# Nanobody variants against a Phycisphaerae peroxiredoxin

The target is a thioredoxin-dependent peroxiredoxin from Phycisphaerae, possibly a single domain of the protein. Enzymes of this family reduce peroxides. The site combines loops with neighboring helix and strand residues, and mixes charged side chains with small nonpolar patches.

Target sequence: MPLLKVGAKIPAFLLKDSKGKAFGSSDLKGRYCVIYFYPRDDTPGCTMEACEFRDLSKTFEKLDVEIFGVSSDSADSHVKFSDKFSLNFRLIVDTPDKLGRSPFAMKLGVWQRKIMYGKNYMGVVRTTFLISPVGTVAQRWDKVKPEGHAKEVAQTIADLKKGVKAIKRAANKVAAQEKKSKAAK

Starting binder, a 122-residue nanobody: QVQLVESGGGSVQAGGSLRLSCAASGSIISKMGVGWYRQAPGKQRELVAAISRNGDEAYADFVKGRFTISRDNAKNTVYLQMNSLKPEDTAVYYCKAREFRGGYGGGSDDYWGQGTQVTVSS

All structures and binding outcomes here come from computational prediction, not measurement. Numbering is sequential along each chain and follows no antibody scheme.

In the starting model, the binder's CDR2 forms three salt bridges: R53 to target D64, D56 to target K161, and E57 to target K168. Binder A50, A58 and framework L47 rest against the target's P133–V134 loop. In CDR3, R98 hydrogen-bonds to the backbone of target S26 and K29, F100 lies against target R31, and Y104 meets target S57, I67, N88 and F89.

Each variant carries replacements in the binder and is compared with the incumbent, the best design up to that point.

## 1. A58T/G105K

A58T/G105K is disfavored by the calculation. In CDR2, A58 contacts target P133 and V134, whereas the branched threonine keeps only P133. In CDR3, G105 grazes target E66 and R90, and the lysine instead brushes K19, L87 and N88.

The binder also shifts, trading contacts elsewhere: its A50 moves from target P133 to G30, and its S52 leaves target R31. A looser fit around P133–V134 may contribute, though the two replacements cannot be separated. The starting design remains the incumbent.

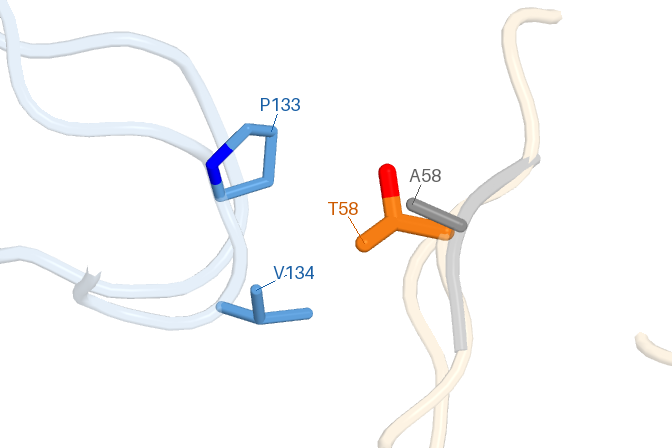
A58T near target P133 and V134, with the old binder laid onto the new pose; the old side chain is gray, the new one orange and the target's residues blue. The close-ups each come from a single predicted structure, whose polar contacts are dashed; some don't hold up in repeat predictions, and the text doesn't count them.

## 2. D56Y/Y59L/R98W/Y104T

The set D56Y/Y59L/R98W/Y104T is predicted to destabilize the complex greatly. No reliable placement emerges, so only the old contacts can guide interpretation. Tyrosine at 56 lacks the charge that pairs with target K161, tryptophan at 98 removes the arginine that bonds to target backbone, and threonine at 104 offers far less surface to target N88 and F89. Binder Y59 only skims target V134. Any of the larger losses could be responsible, and the variant is dropped.

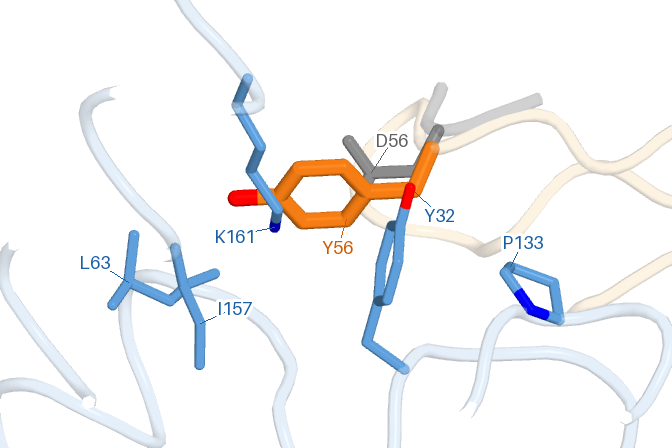
D56Y with target Y32, P133 and K161, the variant laid onto the incumbent's pose.

## 3. R98W/G105Y

R98W/G105Y is strongly disfavored by the calculation, and its binding geometry is uncertain. Arginine's flexible, donor-rich side chain suits the backbone of target S26 and K29, while a rigid indole with one donor is unlikely to reproduce those bonds. The tyrosine adds bulk where glycine made only marginal contact, which could also hurt. The incumbent stands.

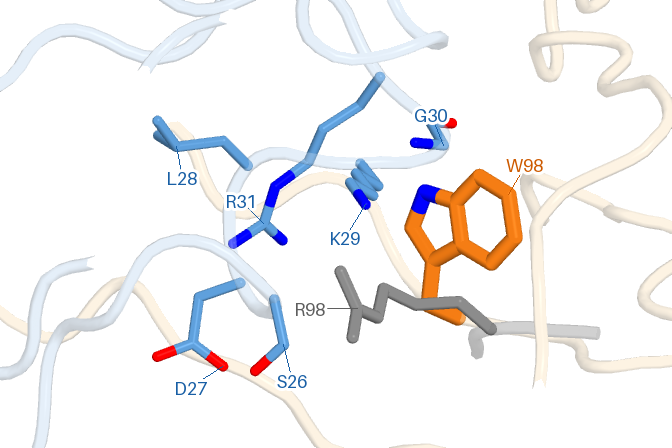
R98W beside the target stretch from S26 to R31.

## 4. G33V/R53S

With G33V/R53S, the complex is predicted to be much less stable, and no dependable pose is found. Serine is too short and lacks the charge to replace R53's salt bridge with target D64. In CDR1, G33 sits at the edge of contact with target G30, where valine might be crowded. Neither replacement is kept.

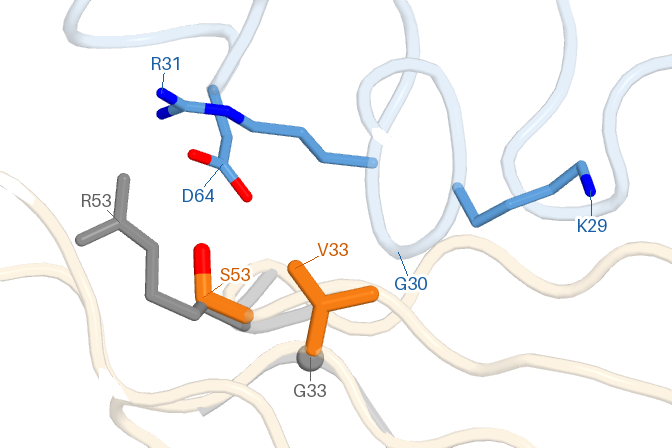
R53S and G33V with target G30, R31 and D64, the variant laid onto the incumbent's pose.

## 5. S52T/G103L

S52T/G103L is strongly favored by the calculation. In CDR2, threonine keeps serine's contact with target R31 and reaches P133 as well, plausibly through its extra methyl group. In CDR3, G103 scarcely meets target E61, while leucine lies against both E61 and E66. Although glutamates are charged, their methylene groups provide surface for a nonpolar neighbor.

Both replacements seem to fill open space, and their separate shares are unknown. This variant becomes the incumbent.

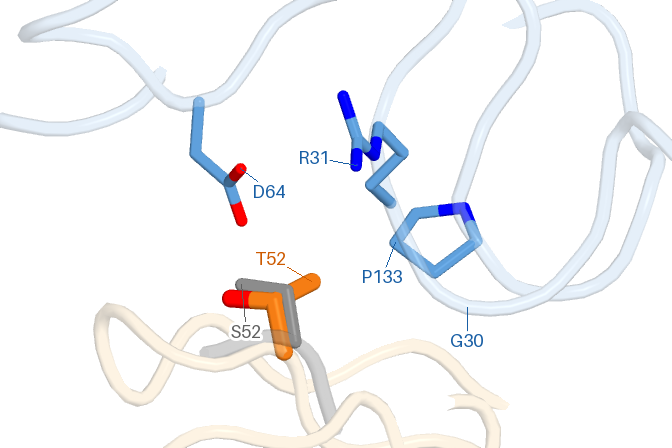
S52T among target G30, R31, D64 and P133.

## 6. T52Q/Y104F

T52Q/Y104F is predicted to destabilize the complex sharply. The model cannot place the binder with confidence. Glutamine may be too long for the space that T52 occupies between target R31 and P133. Phenylalanine keeps the ring that meets target S57, N88 and F89 but loses the hydroxyl. The incumbent is retained.

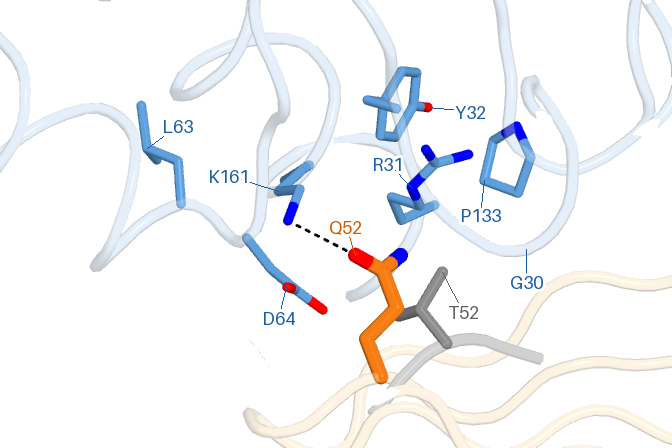
T52Q with nearby target residues, including R31, D64 and P133.

## 7. T52S/F100P/L103P/Y104N

The calculation heavily disfavors T52S/F100P/L103P/Y104N and yields no trustworthy pose. Serine gives up the methyl gained at 52. The other replacements remove three large CDR3 side chains, which had covered target G30 and R31, E61 and E66, and N88 and F89. Two prolines may also distort the loop. None is carried forward.

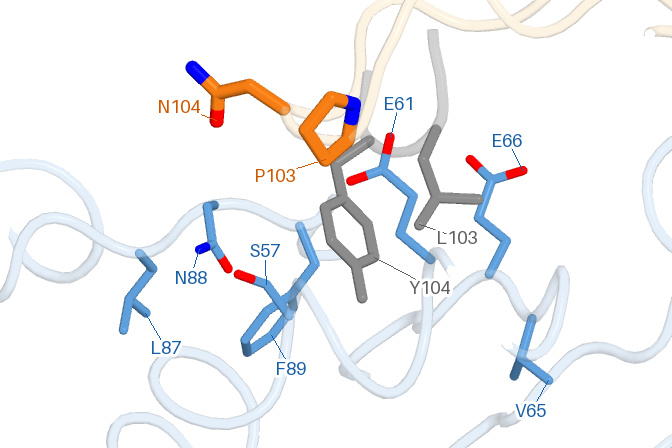
Y104N and L103P near target E61, E66, N88 and F89.

## 8. E57D/Y59N/Y104N/G105D

E57D/Y59N/Y104N/G105D is predicted to destabilize the complex. The shorter D57 still forms the salt bridge with target K168, and N59, like the tyrosine before it, makes only glancing contact with V134. N104 stays against target N88 and F89 and gains a hydrogen bond to the L87 backbone, but loses S57. D105 merely grazes target K21.

Binder A58 also loses target P133. The new hydrogen bond may not make up for the reduced packing, and the incumbent holds.

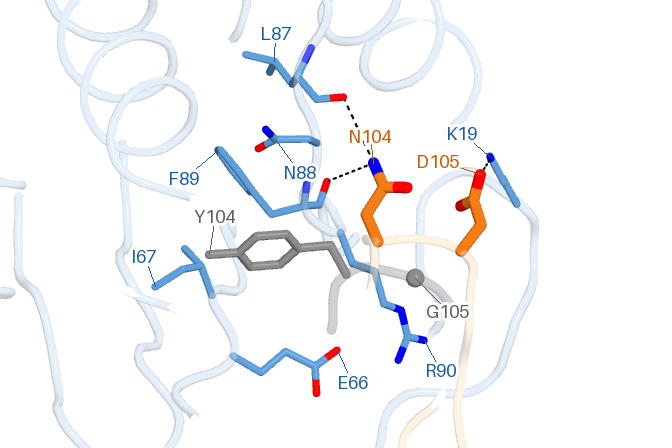
Y104N and G105D near target E66, L87, N88, F89 and R90.

## 9. R53H/G105D

A large destabilization is predicted for R53H/G105D, with no well-defined pose. Histidine is shorter than arginine and mostly neutral, so it is a poor partner for target D64. D105 was also present in variant 8, which retained a pose. That casts suspicion on position 53, although the backgrounds differ. The pair is discarded.

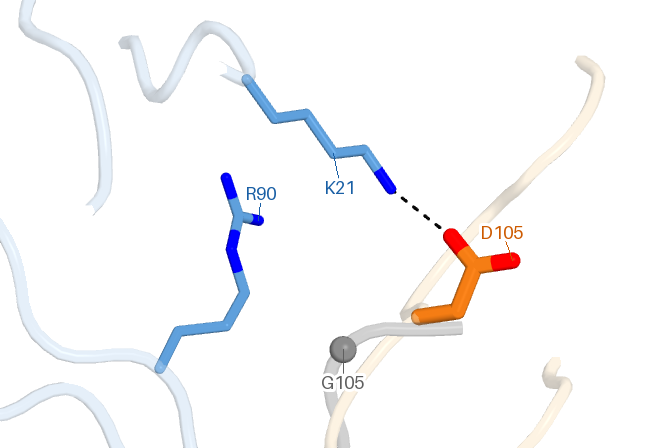
G105D with target K21 and R90.

## 10. A50S/L103I

A50S/L103I is strongly disfavored by the calculation. In CDR2, S50 still contacts target P133, though it brings a hydroxyl to a nonpolar ring. Isoleucine branches closer to the backbone than leucine, and keeps target E61 while losing E66. Binder R101 also comes near target K21, a potentially repulsive pairing. These modest changes do not fully explain so large a drop. The incumbent is unchanged.

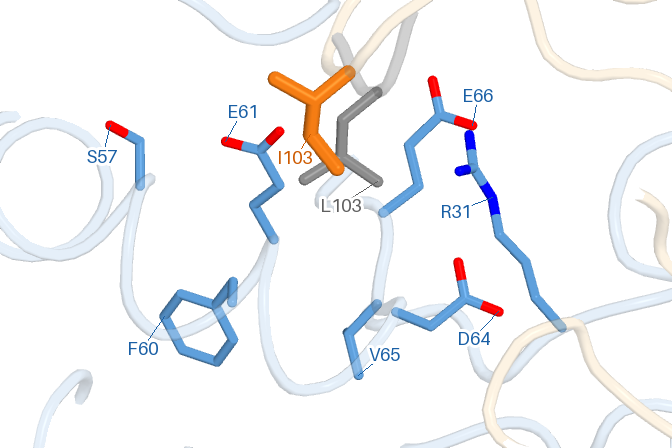
L103I with surrounding target residues, including E61 and E66.

## 11. R53K/Y59F/F100Y/L103I

R53K/Y59F/F100Y/L103I is predicted to destabilize the complex substantially. K53 still touches target D64 but no longer forms the salt bridge, and it remains near the like charge of R31. Positive charge alone therefore seems insufficient at 53. I103 again loses target E66.

Y100 keeps target R31 and exchanges G30 for a hydrogen bond to the K29 backbone, while F59 stays peripheral. The losses at 53 and 103 are the likelier causes, and the variant is set aside.

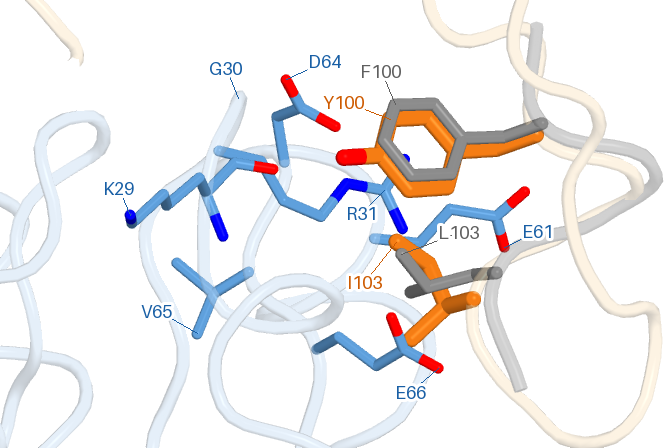
L103I and F100Y with target K29, R31, E61 and E66.

## 12. A58D/G105S

A58D/G105S is favored by the calculation. D58 preserves alanine's contacts with target P133 and V134 and adds hydrogen bonds to S132 and the V134 backbone. Its carboxylate can accept bonds from both hydroxyl and amide donors, an arrangement not seen with threonine in variant 1.

S105 only brushes target K21, so D58 is the more plausible source of the gain, though it is not tested alone. Both replacements enter the incumbent.

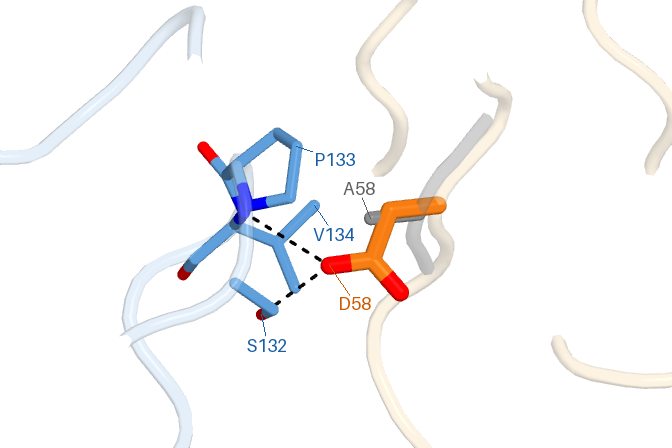
A58D beside target S132, P133 and V134.

## 13. R53N/F100V

The calculation strongly disfavors R53N/F100V, leaving the binder's placement unresolved. Asparagine cannot form a salt bridge with target D64, and valine removes the aromatic ring that lies against target R31. Adjacent parts of the interface are probably weakened together. The incumbent stays.

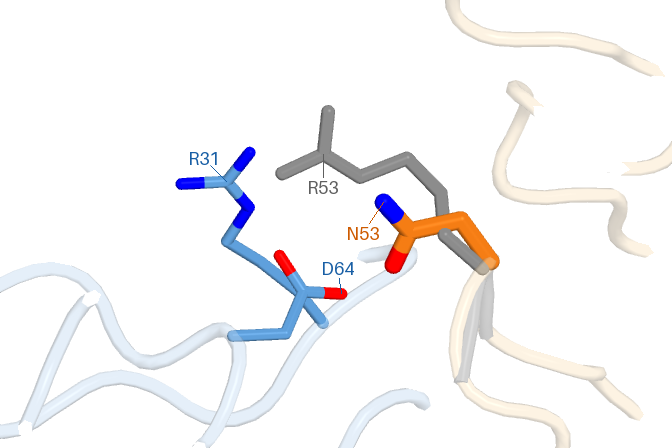
R53N with target R31 and D64, the variant laid onto the incumbent's pose.

## 14. N54V/F100Y/R101K/G107D

N54V/F100Y/R101K/G107D is predicted to stabilize the complex. In CDR3, G107 had no persistent target contact, and D107 now forms a salt bridge with target K21. In CDR2, V54 gives up asparagine's hydrogen bond to the target K62 backbone but stays against D64. Y100 keeps the contact with target R31, and neither arginine nor lysine at 101 engages the target steadily.

The added charge pair is the most evident explanation, although no variant isolates it. All four replacements are carried forward.

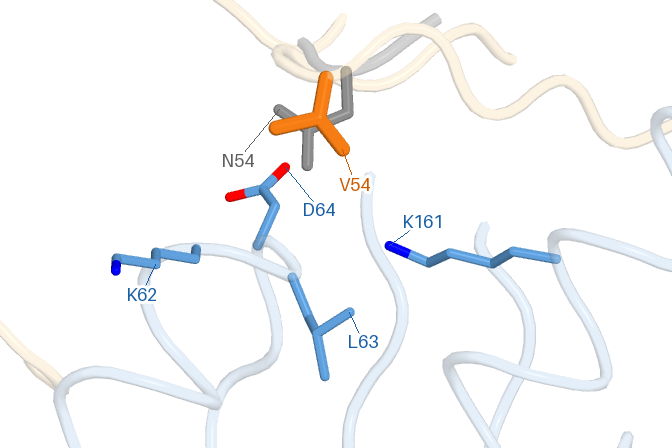
N54V near target K62, L63, D64 and K161.

## 15. R98N/Y104F/S105R/D107N

For R98N/Y104F/S105R/D107N, the prediction is a large destabilization. The short N98 loses the bonds to the backbone of target S26 and K29, and N107 reduces the K21 salt bridge to a hydrogen bond. R105 only skims target E66.

F104 contacts more of the target than tyrosine did, adding S57, F60 and I67 to E66, N88 and F89. Any benefit from this appears to be outweighed by the polar losses. The incumbent is kept.

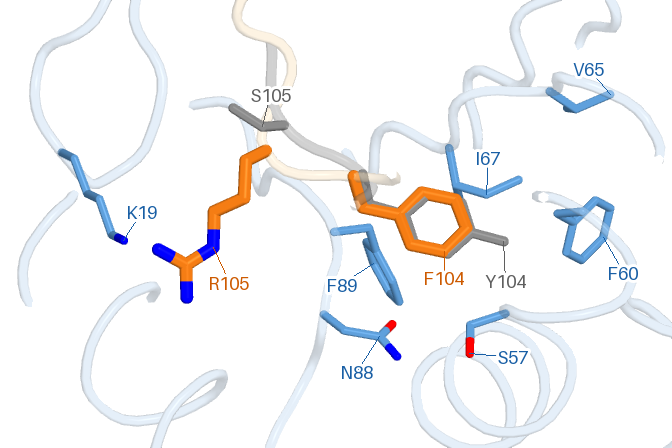
Y104F and S105R near target S57, F60, I67, N88 and F89.

## 16. R53M/R98D

R53M/R98D is heavily disfavored by the calculation, and no credible pose results. Methionine retains much of arginine's length but has no charge for target D64. Aspartate at 98 cannot donate hydrogen bonds to the backbone carbonyls of target S26 and K29. Neither replacement is adopted.

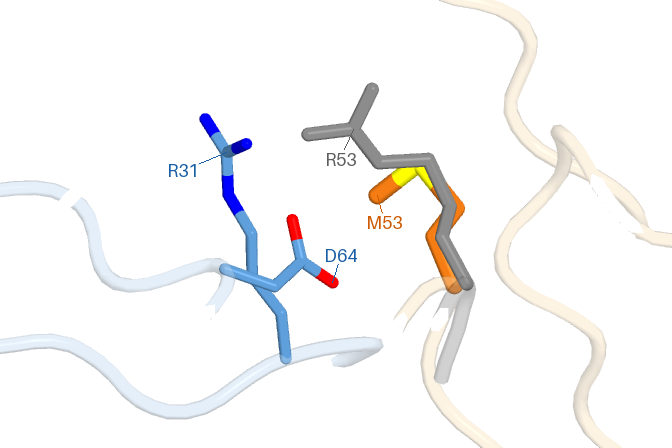
R53M with target R31 and D64, the variant laid onto the incumbent's pose.

## The resulting design

The best design is variant 14, which carries S52T/N54V/A58D/F100Y/R101K/G103L/G105S/G107D. Its interface is modelled with confidence, and the calculation strongly favors it over the start.

Final sequence: QVQLVESGGGSVQAGGSLRLSCAASGSIISKMGVGWYRQAPGKQRELVAAITRVGDEDYADFVKGRFTISRDNAKNTVYLQMNSLKPEDTAVYYCKAREYKGLYSGDSDDYWGQGTQVTVSS

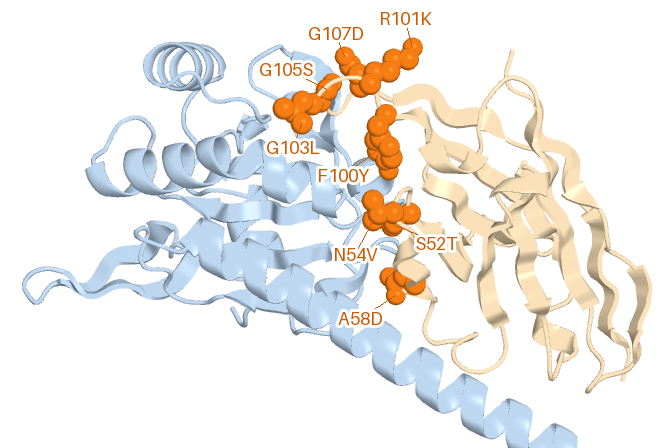
The final complex, with the target pale blue, the binder pale orange and the side chains that differ from the start as orange spheres.

## What the target wants from a binder

Replacements were always made in groups, so preferences at single positions are inferences. The predictions most consistently favor arginine at binder positions 53 and 98, facing target D64 and the S26/K29 backbone respectively. Every variant that replaces either is strongly disfavored, even with lysine at 53.

The favored design also meets the target's lysines with acids: D56 at K161, E57 at K168 and D107 at K21. Around target S132–V134, the predictions favor compact side chains, with alanine at 50, threonine at 52 and a hydrogen-bonding aspartate at 58, alongside framework L47. In CDR3, they favor an aromatic ring at 100 against target R31, leucine at 103 against E61, and tyrosine at 104 against N88 and F89.

Choices to avoid, each seen only in disfavored combinations, include glutamine at 52, isoleucine at 103, prolines at 100 and 103, smaller residues at 104, and bulky or charged residues at 105. Overall, the predictions favor adding contacts at open positions while keeping the existing salt bridges and both arginines intact.